The target was a bacterial type II toxin-antitoxin system toxin of the RelE/ParE family.

Target sequence: MRTFVVINENIQTQLDKDIKSALFDEEVRLLIAFWKTEIEEIGFDDYLISDLAQSLDDHRLSKDRQGERSITLNPKGGRLIYKYFKGKVTVKVIKISPDHNYS

Starting binder sequence: SDEEIKKLEKELEKLKEEIAELKAKIEGSEDEEKLREYNAELQRLNFEFVFMLIEKWMEEAANQ

Predicted complex (target, then binder):
Amino acid sequence: MRTFVVINENIQTQLDKDIKSALFDEEVRLLIAFWKTEIEEIGFDDYLISDLAQSLDDHRLSKDRQGERSITLNPKGGRLIYKYFKGKVTVKVIKISPDHNYS
Amino acid sequence: SDEEIKKLEKELEKLKEEIAELKAKIEGSEDEEKLREYNAELQRLNFEFVFMLIEKWMEEAANQ
């Protein structure tokens, strides 16, 4: 069964704005595109044990964000927060933050 | 080109070995200053690895 990665328009618009404001480097677009493509190609379960997931420090979040996961987008602490919906075989991107202050 | 992809694969394997060695140093160390140095280097190597994966991905796409 194929995994789908969804990045809604409002999330994409905020990313575009943050890049224009130099809060992210343009290269972050390539990273996110590759991350999405890799998950969709190999599936979420295989992605989670992959070298890519380890290198991006993919991990579960706690308490107020229980059920959500985070990857690191740059050394400055940029984060992508997402949730996996197993029944729909879908990764939904929740937030793309230029620093780890993402509450 | 196939030659560039093979070169990138070799470089990725070397980098994966460096990352594994550094993780072993982190697990074996109790020195706070060394741990900060090792973790900073690990983060640098992790992103080098990710962008080299991206470079390989783009090269593979160009061959299709």

Every structure and every effect on binding described here was computed rather than measured.

## Step 1: methionine at 54

The first mutation put methionine in place of Ile54, a residue of the binder's second helix that rested against Leu30, Leu31 and Phe34 of the target. Put simply, it made the binder stick less tightly in the prediction, and the starting design remained the template for further changes.

Methionine reached the same three residues, but contacts shifted around it: among other changes, binder Val50 and Phe51 both lost target Leu31. The stiffer, branched isoleucine may have supported the neighbouring packing better.

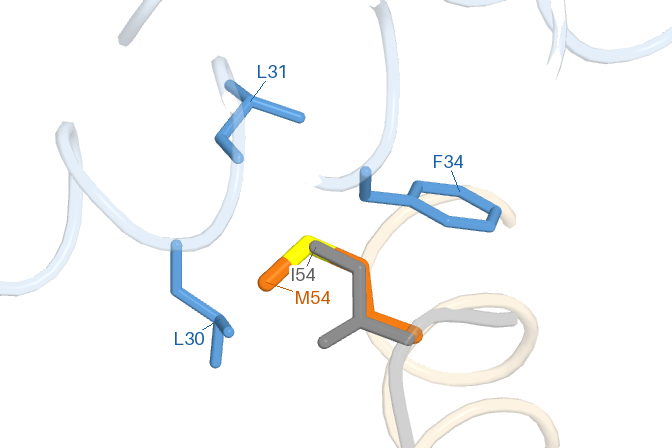
Methionine (orange) in place of binder Ile54 (gray), with target Leu30, Leu31 and Phe34 in blue. Only one of the repeated predictions is pictured each time, with dashes for its possible hydrogen bonds; the text counts only contacts that most of the models share.

## Step 2: tyrosine at 50

Tyrosine went in place of Val50, which sat on the second helix among the target's Leu31, Leu52 and Leu56. In the Tyr50 variant, predicted recognition of the target was much poorer, and valine was kept.

This binder could not be placed reliably on the target. A hollow that suited valine probably had no room for a large ring.

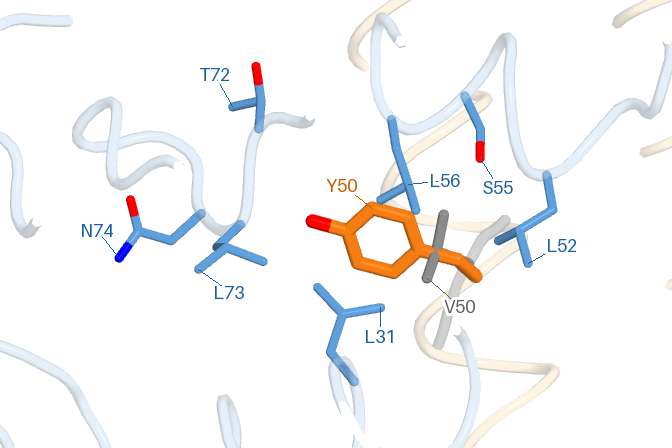
Tyrosine in place of binder Val50, with target residues including Leu31, Leu52 and Leu56.

## Step 3: valine at 53

One helical turn along, valine was tried in place of Leu53, which touched target Phe34 and Leu52. A note on this mutation: computed binding went down sharply, so the template was unchanged.

Valine still met Phe34 but no longer Leu52. Being a carbon shorter, it was probably unable to bridge the two.

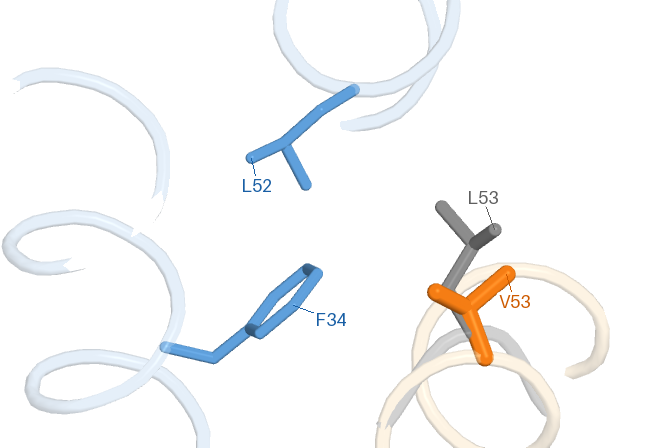
Valine in place of binder Leu53, beside target Phe34 and Leu52.

## Step 4: tyrosine at 47

Next came tyrosine in place of Phe47, whose ring projected from the second helix onto the target's Thr72, Leu73, Asn74 and Pro75, where a strand ran into a loop. Put simply, the binder was predicted to hold on far less tightly, and the mutation was dropped.

Tyrosine left that stretch and lay against target Phe34 instead. Its only addition was a hydroxyl, which suggested that the original site lacked either the space or a hydrogen-bond partner for it.

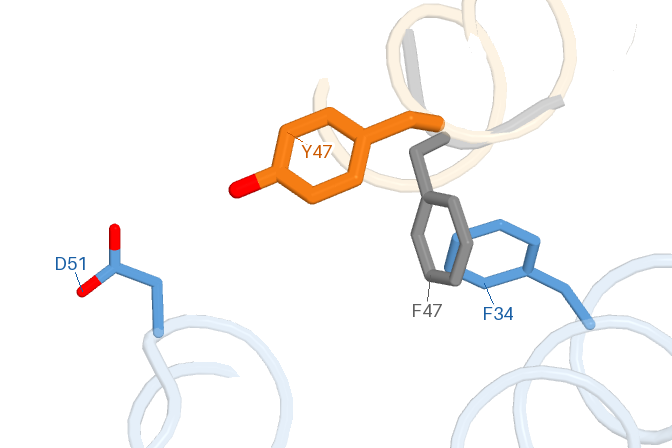
Tyrosine in place of binder Phe47, with the template overlaid on the variant's pose and target Phe34 and Asp51 drawn.

## Step 5: methionine at 16

On the first helix, methionine went in place of Lys16, which lay against target Asp51 and formed a salt bridge with it. In the Met16 variant, modelled recognition was poorer, so lysine stayed.

Methionine only grazed Asp51, and binder Leu53 lost touch with target Leu52. Methionine resembles lysine in length but is uncharged, making the missing salt bridge the likely cause.

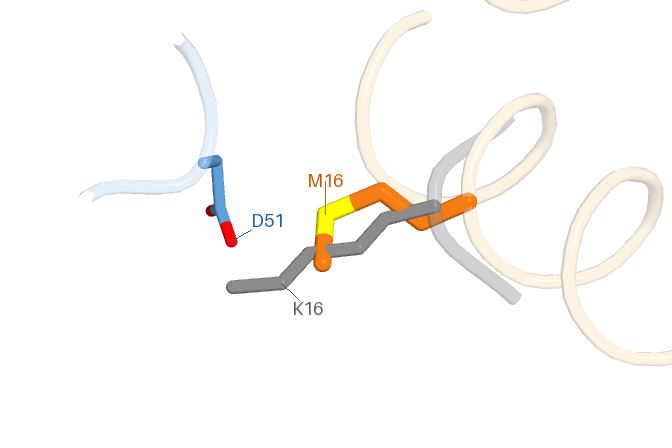
Methionine in place of binder Lys16, near target Asp51.

## Step 6: isoleucine at 47

Isoleucine was put in place of Phe47, the ring that covered target Thr72 through Pro75. A note on this exchange: predicted binding fell steeply, and it was not adopted.

Isoleucine kept Asn74 and Pro75 but gave up Thr72 and Leu73, while binder Val50 picked up target Ser55. Hydrophobicity alone seemed insufficient without the reach of a flat ring.

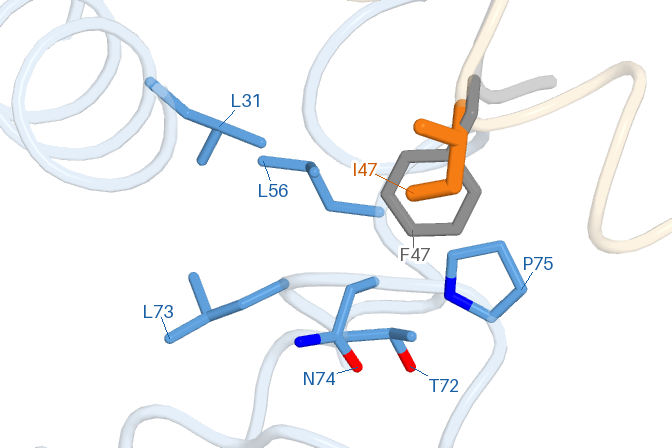
Isoleucine in place of binder Phe47, with target Leu31, Leu56 and Thr72 through Pro75.

## Step 7: valine at 47

Valine then went in place of Phe47, opposite the same strand and loop of the target. Put simply, the computed grip became much weaker, and the template kept phenylalanine.

No trustworthy arrangement of the complex emerged. Valine, smaller still than isoleucine, presumably left even more of that surface uncovered.

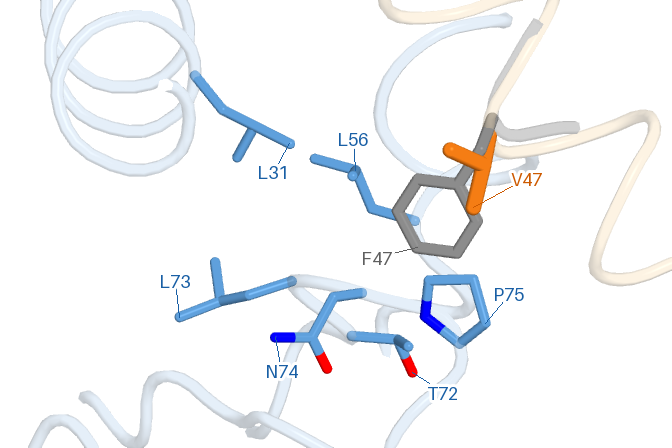
Valine in place of binder Phe47, with target Leu31, Leu56 and Thr72 through Pro75.

## Step 8: alanine at 46

This step put alanine in place of Asn46, a second-helix residue in contact with target Ser55. In the Ala46 variant, recognition was predicted to be far poorer, so asparagine was retained.

The binder's position on the target became uncertain. Alanine generally suits a helix, so the loss more plausibly came from removing a small polar group that fitted against the serine.

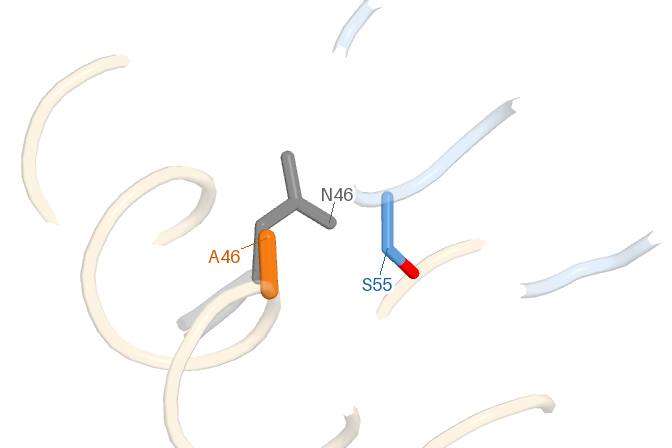
Alanine in place of binder Asn46, with target Ser55.

## Step 9: isoleucine at 53

Isoleucine was tried in place of Leu53, which spanned target Phe34 and Leu52. A note on this swap of isomers: modelled binding went down a long way, and leucine stayed.

Like valine, isoleucine touched only Phe34, and binder Val50 also lost target Leu31. Both replacements branch right beside the backbone, whereas leucine branches one carbon farther out, so shape appeared to matter even at equal size.

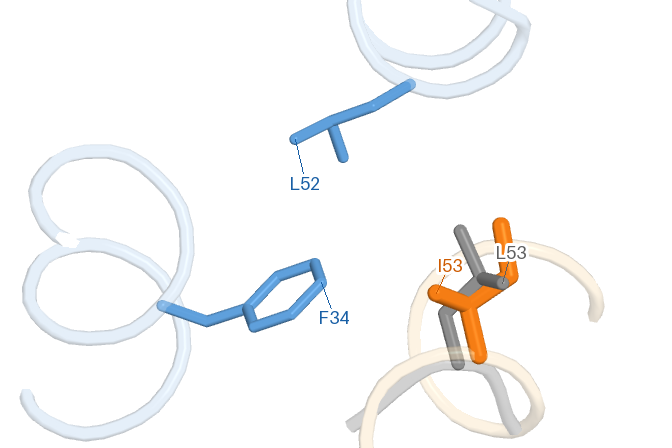
Isoleucine in place of binder Leu53, beside target Phe34 and Leu52.

## Step 10: arginine at 47

Arginine in place of Phe47 brought a positive charge to the position that faced target Thr72 through Pro75. Put simply, it made the binder stick less tightly in the model, and it was set aside.

The binder docked differently, with arginine against target Phe34 and in a salt bridge with target Glu38. That pairing apparently did not repay the loss of the original fit.

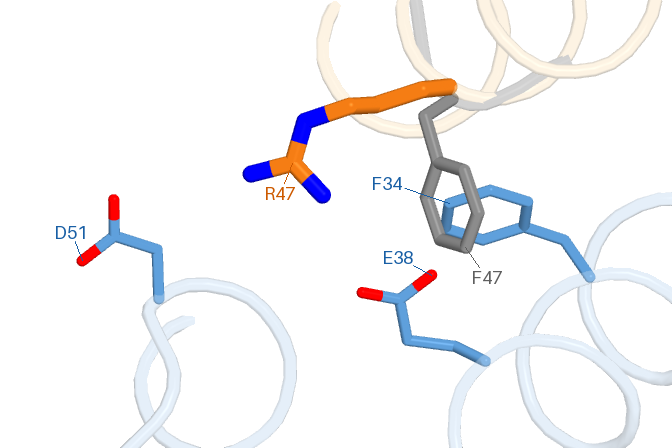
Arginine in place of binder Phe47, with the template overlaid on the variant's pose and target Phe34, Glu38 and Asp51 drawn.

## Step 11: phenylalanine at 53

Phenylalanine went in place of Leu53, the link between target Phe34 and Leu52. In the Phe53 variant, computed recognition was much poorer, leaving the template as it was.

The prediction gave no dependable binding geometry, though the ring may have been too bulky. With smaller, equal-sized and larger hydrophobic residues all faring badly, the site seemed to call for leucine's particular shape.

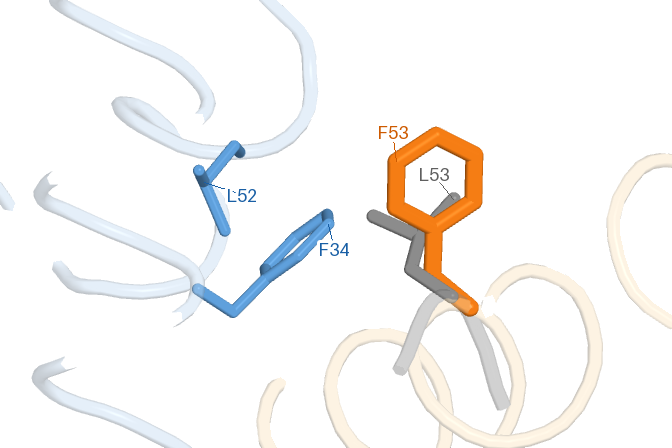
Phenylalanine in place of binder Leu53, with target Phe34 and Leu52.

## Step 12: lysine at 54

Lysine was put in place of Ile54, which sat on target Leu30, Leu31 and Phe34. A note on this mutation: expected binding dropped heavily, and isoleucine was kept.

The variant could not be docked with any certainty. Burying a charge among nonpolar side chains is costly, which might explain why lysine fared worse than the uncharged methionine had.

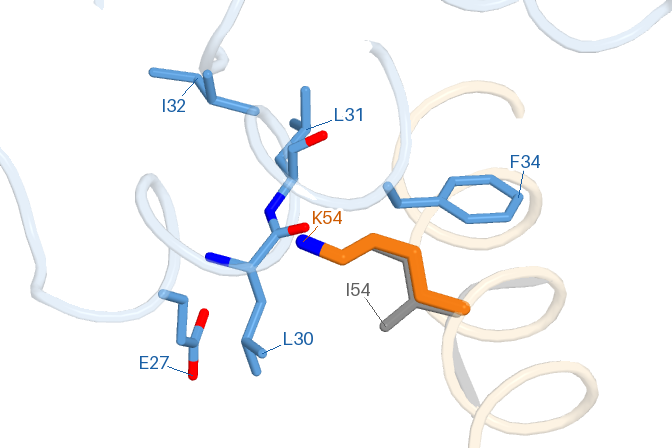
Lysine in place of binder Ile54, overlaid on the template's pose, with target residues including Leu30, Leu31 and Phe34.

## Step 13: glutamine at 46

Glutamine went in place of Asn46, the neighbour of target Ser55. Put simply, the longer amide left the binder far less tightly attached in the prediction, and it was not carried forward.

Glutamine still touched Ser55, but binder Leu53 lost target Leu52. The extra methylene may have nudged the helix, although so small a change in contacts hardly accounted for so large a loss.

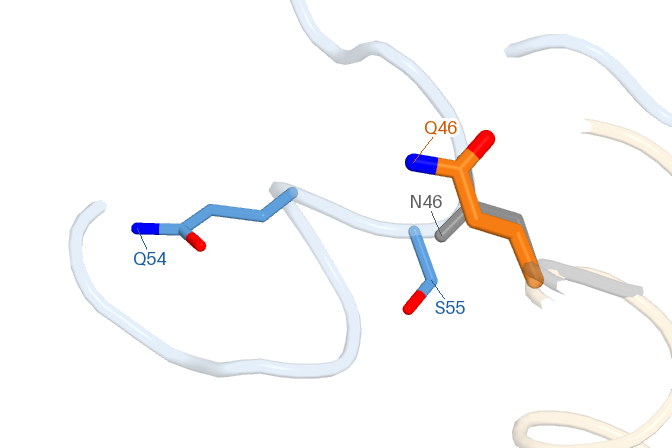
Glutamine in place of binder Asn46, beside target Gln54 and Ser55.

## Step 14: alanine at 27

Alanine was tried in place of the binder's Glu27, a first-helix residue with no lasting contact with the target. In the Ala27 variant, predicted recognition was better, and this design became the template.

Alanine made no regular contact either, so the contacts did not explain the gain. It may have steadied the helix, or removing a negative charge may have eased the approach to a site bearing acidic residues.

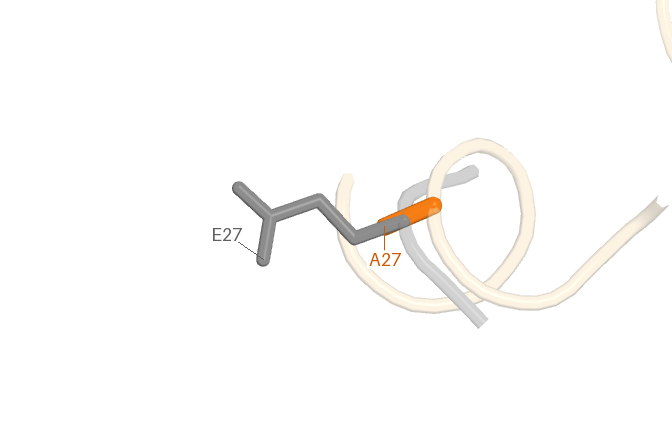
Alanine in place of binder Glu27, with no target residue near enough to be drawn.

## Step 15: arginine at 47, with Ala27

On the new template, arginine again went in place of Phe47, which now touched target Leu31 as well as Thr72 through Pro75. A note on this repeat: computed binding went down sharply, and the Ala27 template stood.

As before, the binder shifted to another orientation, with arginine on target Phe34 and paired with Glu38. Seeing this in two backgrounds strengthened the inference that the phenyl ring helped set how the binder sat.

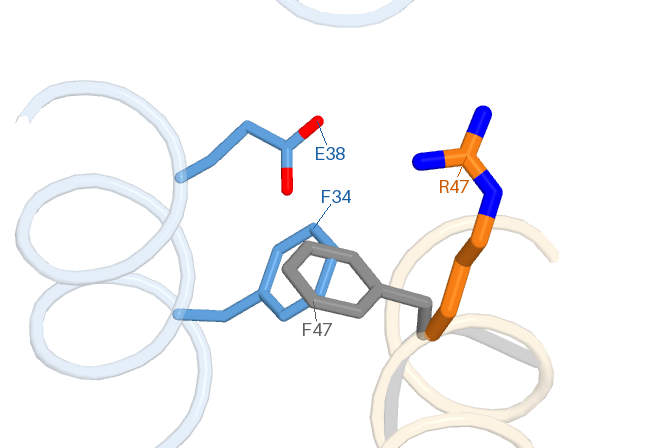
Arginine in place of binder Phe47, with the Ala27 template overlaid on the variant's pose and target Phe34 and Glu38 drawn.

## Step 16: tyrosine at 51

Tyrosine was put in place of Phe51, a second-helix residue lying against the target's Glu27 and Leu31. Put simply, it made the binder stick more tightly in the prediction, and Tyr51 joined Ala27 in the template.

Tyrosine kept the contact with target Glu27 and lost the one with Leu31. A ring with a polar tip may have been better suited to the company of a carboxylate and water, though no hydrogen bond was identified.

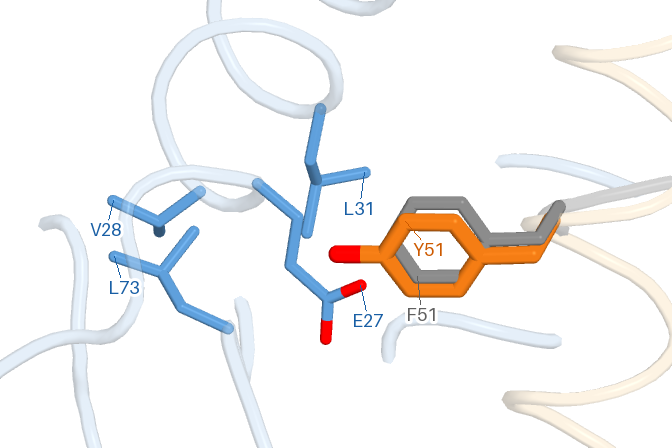
Tyrosine in place of binder Phe51, with target Glu27, Val28, Leu31 and Leu73.

## Step 17: glutamate at 46

Glutamate went in place of Asn46, which still rested on target Ser55. In the Glu46 variant, modelled recognition was far poorer, and asparagine remained.

Glutamate also touched Ser55, so the contacts offered no explanation. It shared glutamine's extra length, which may have fitted poorly, and its charge may have been unwelcome near target Asp51.

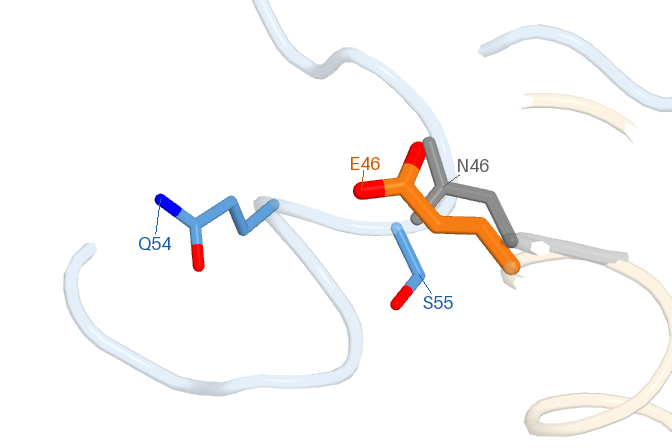
Glutamate in place of binder Asn46, beside target Gln54 and Ser55.

## The final design and what the target favored

The best design carried two mutations, alanine in place of Glu27 and tyrosine in place of Phe51. It was predicted to bind better than the starting design, and its interface was modelled with confidence.

Final binder sequence: SDEEIKKLEKELEKLKEEIAELKAKIAGSEDEEKLREYNAELQRLNFEFVYMLIEKWMEEAANQ

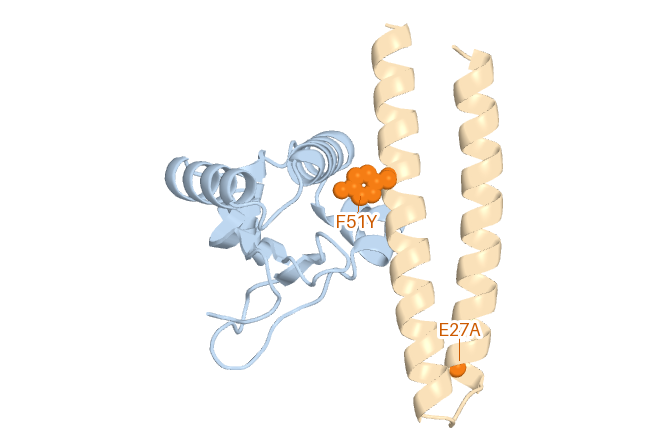
The whole final complex, with the target in pale blue, the binder in pale orange, and binder Ala27 and Tyr51 as orange spheres.

The predictions favored a binder whose second helix presented a closely fitted hydrophobic face. They preferred phenylalanine at 47 to cover target Thr72 through Pro75, a small valine at 50 against Leu52 and Leu56, leucine at 53 to bridge Phe34 and Leu52, and isoleucine at 54 on Leu30, Leu31 and Phe34. Binder Gln43, Phe49, Trp57 and Met58 also touched the target in the final complex, but they were never varied, so their preferences stayed unknown.

Around that face, the predictions favored a positively charged lysine at 16 for target Asp51, the short, neutral amide of asparagine at 46 for target Ser55, and tyrosine at 51 beside target Glu27. Away from the interface, they preferred alanine to glutamate at binder position 27.

They argued against large rings at 50 or 53, branching next to the backbone at 47 or 53, a hydroxyl on the ring at 47, positive charge at 47 or 54, methionine at 16 or 54, and a shorter or longer side chain at 46. Even conservative exchanges were costly in the middle of the interface, and the predicted gains came only beside a charged target residue and at a position with no steady contact.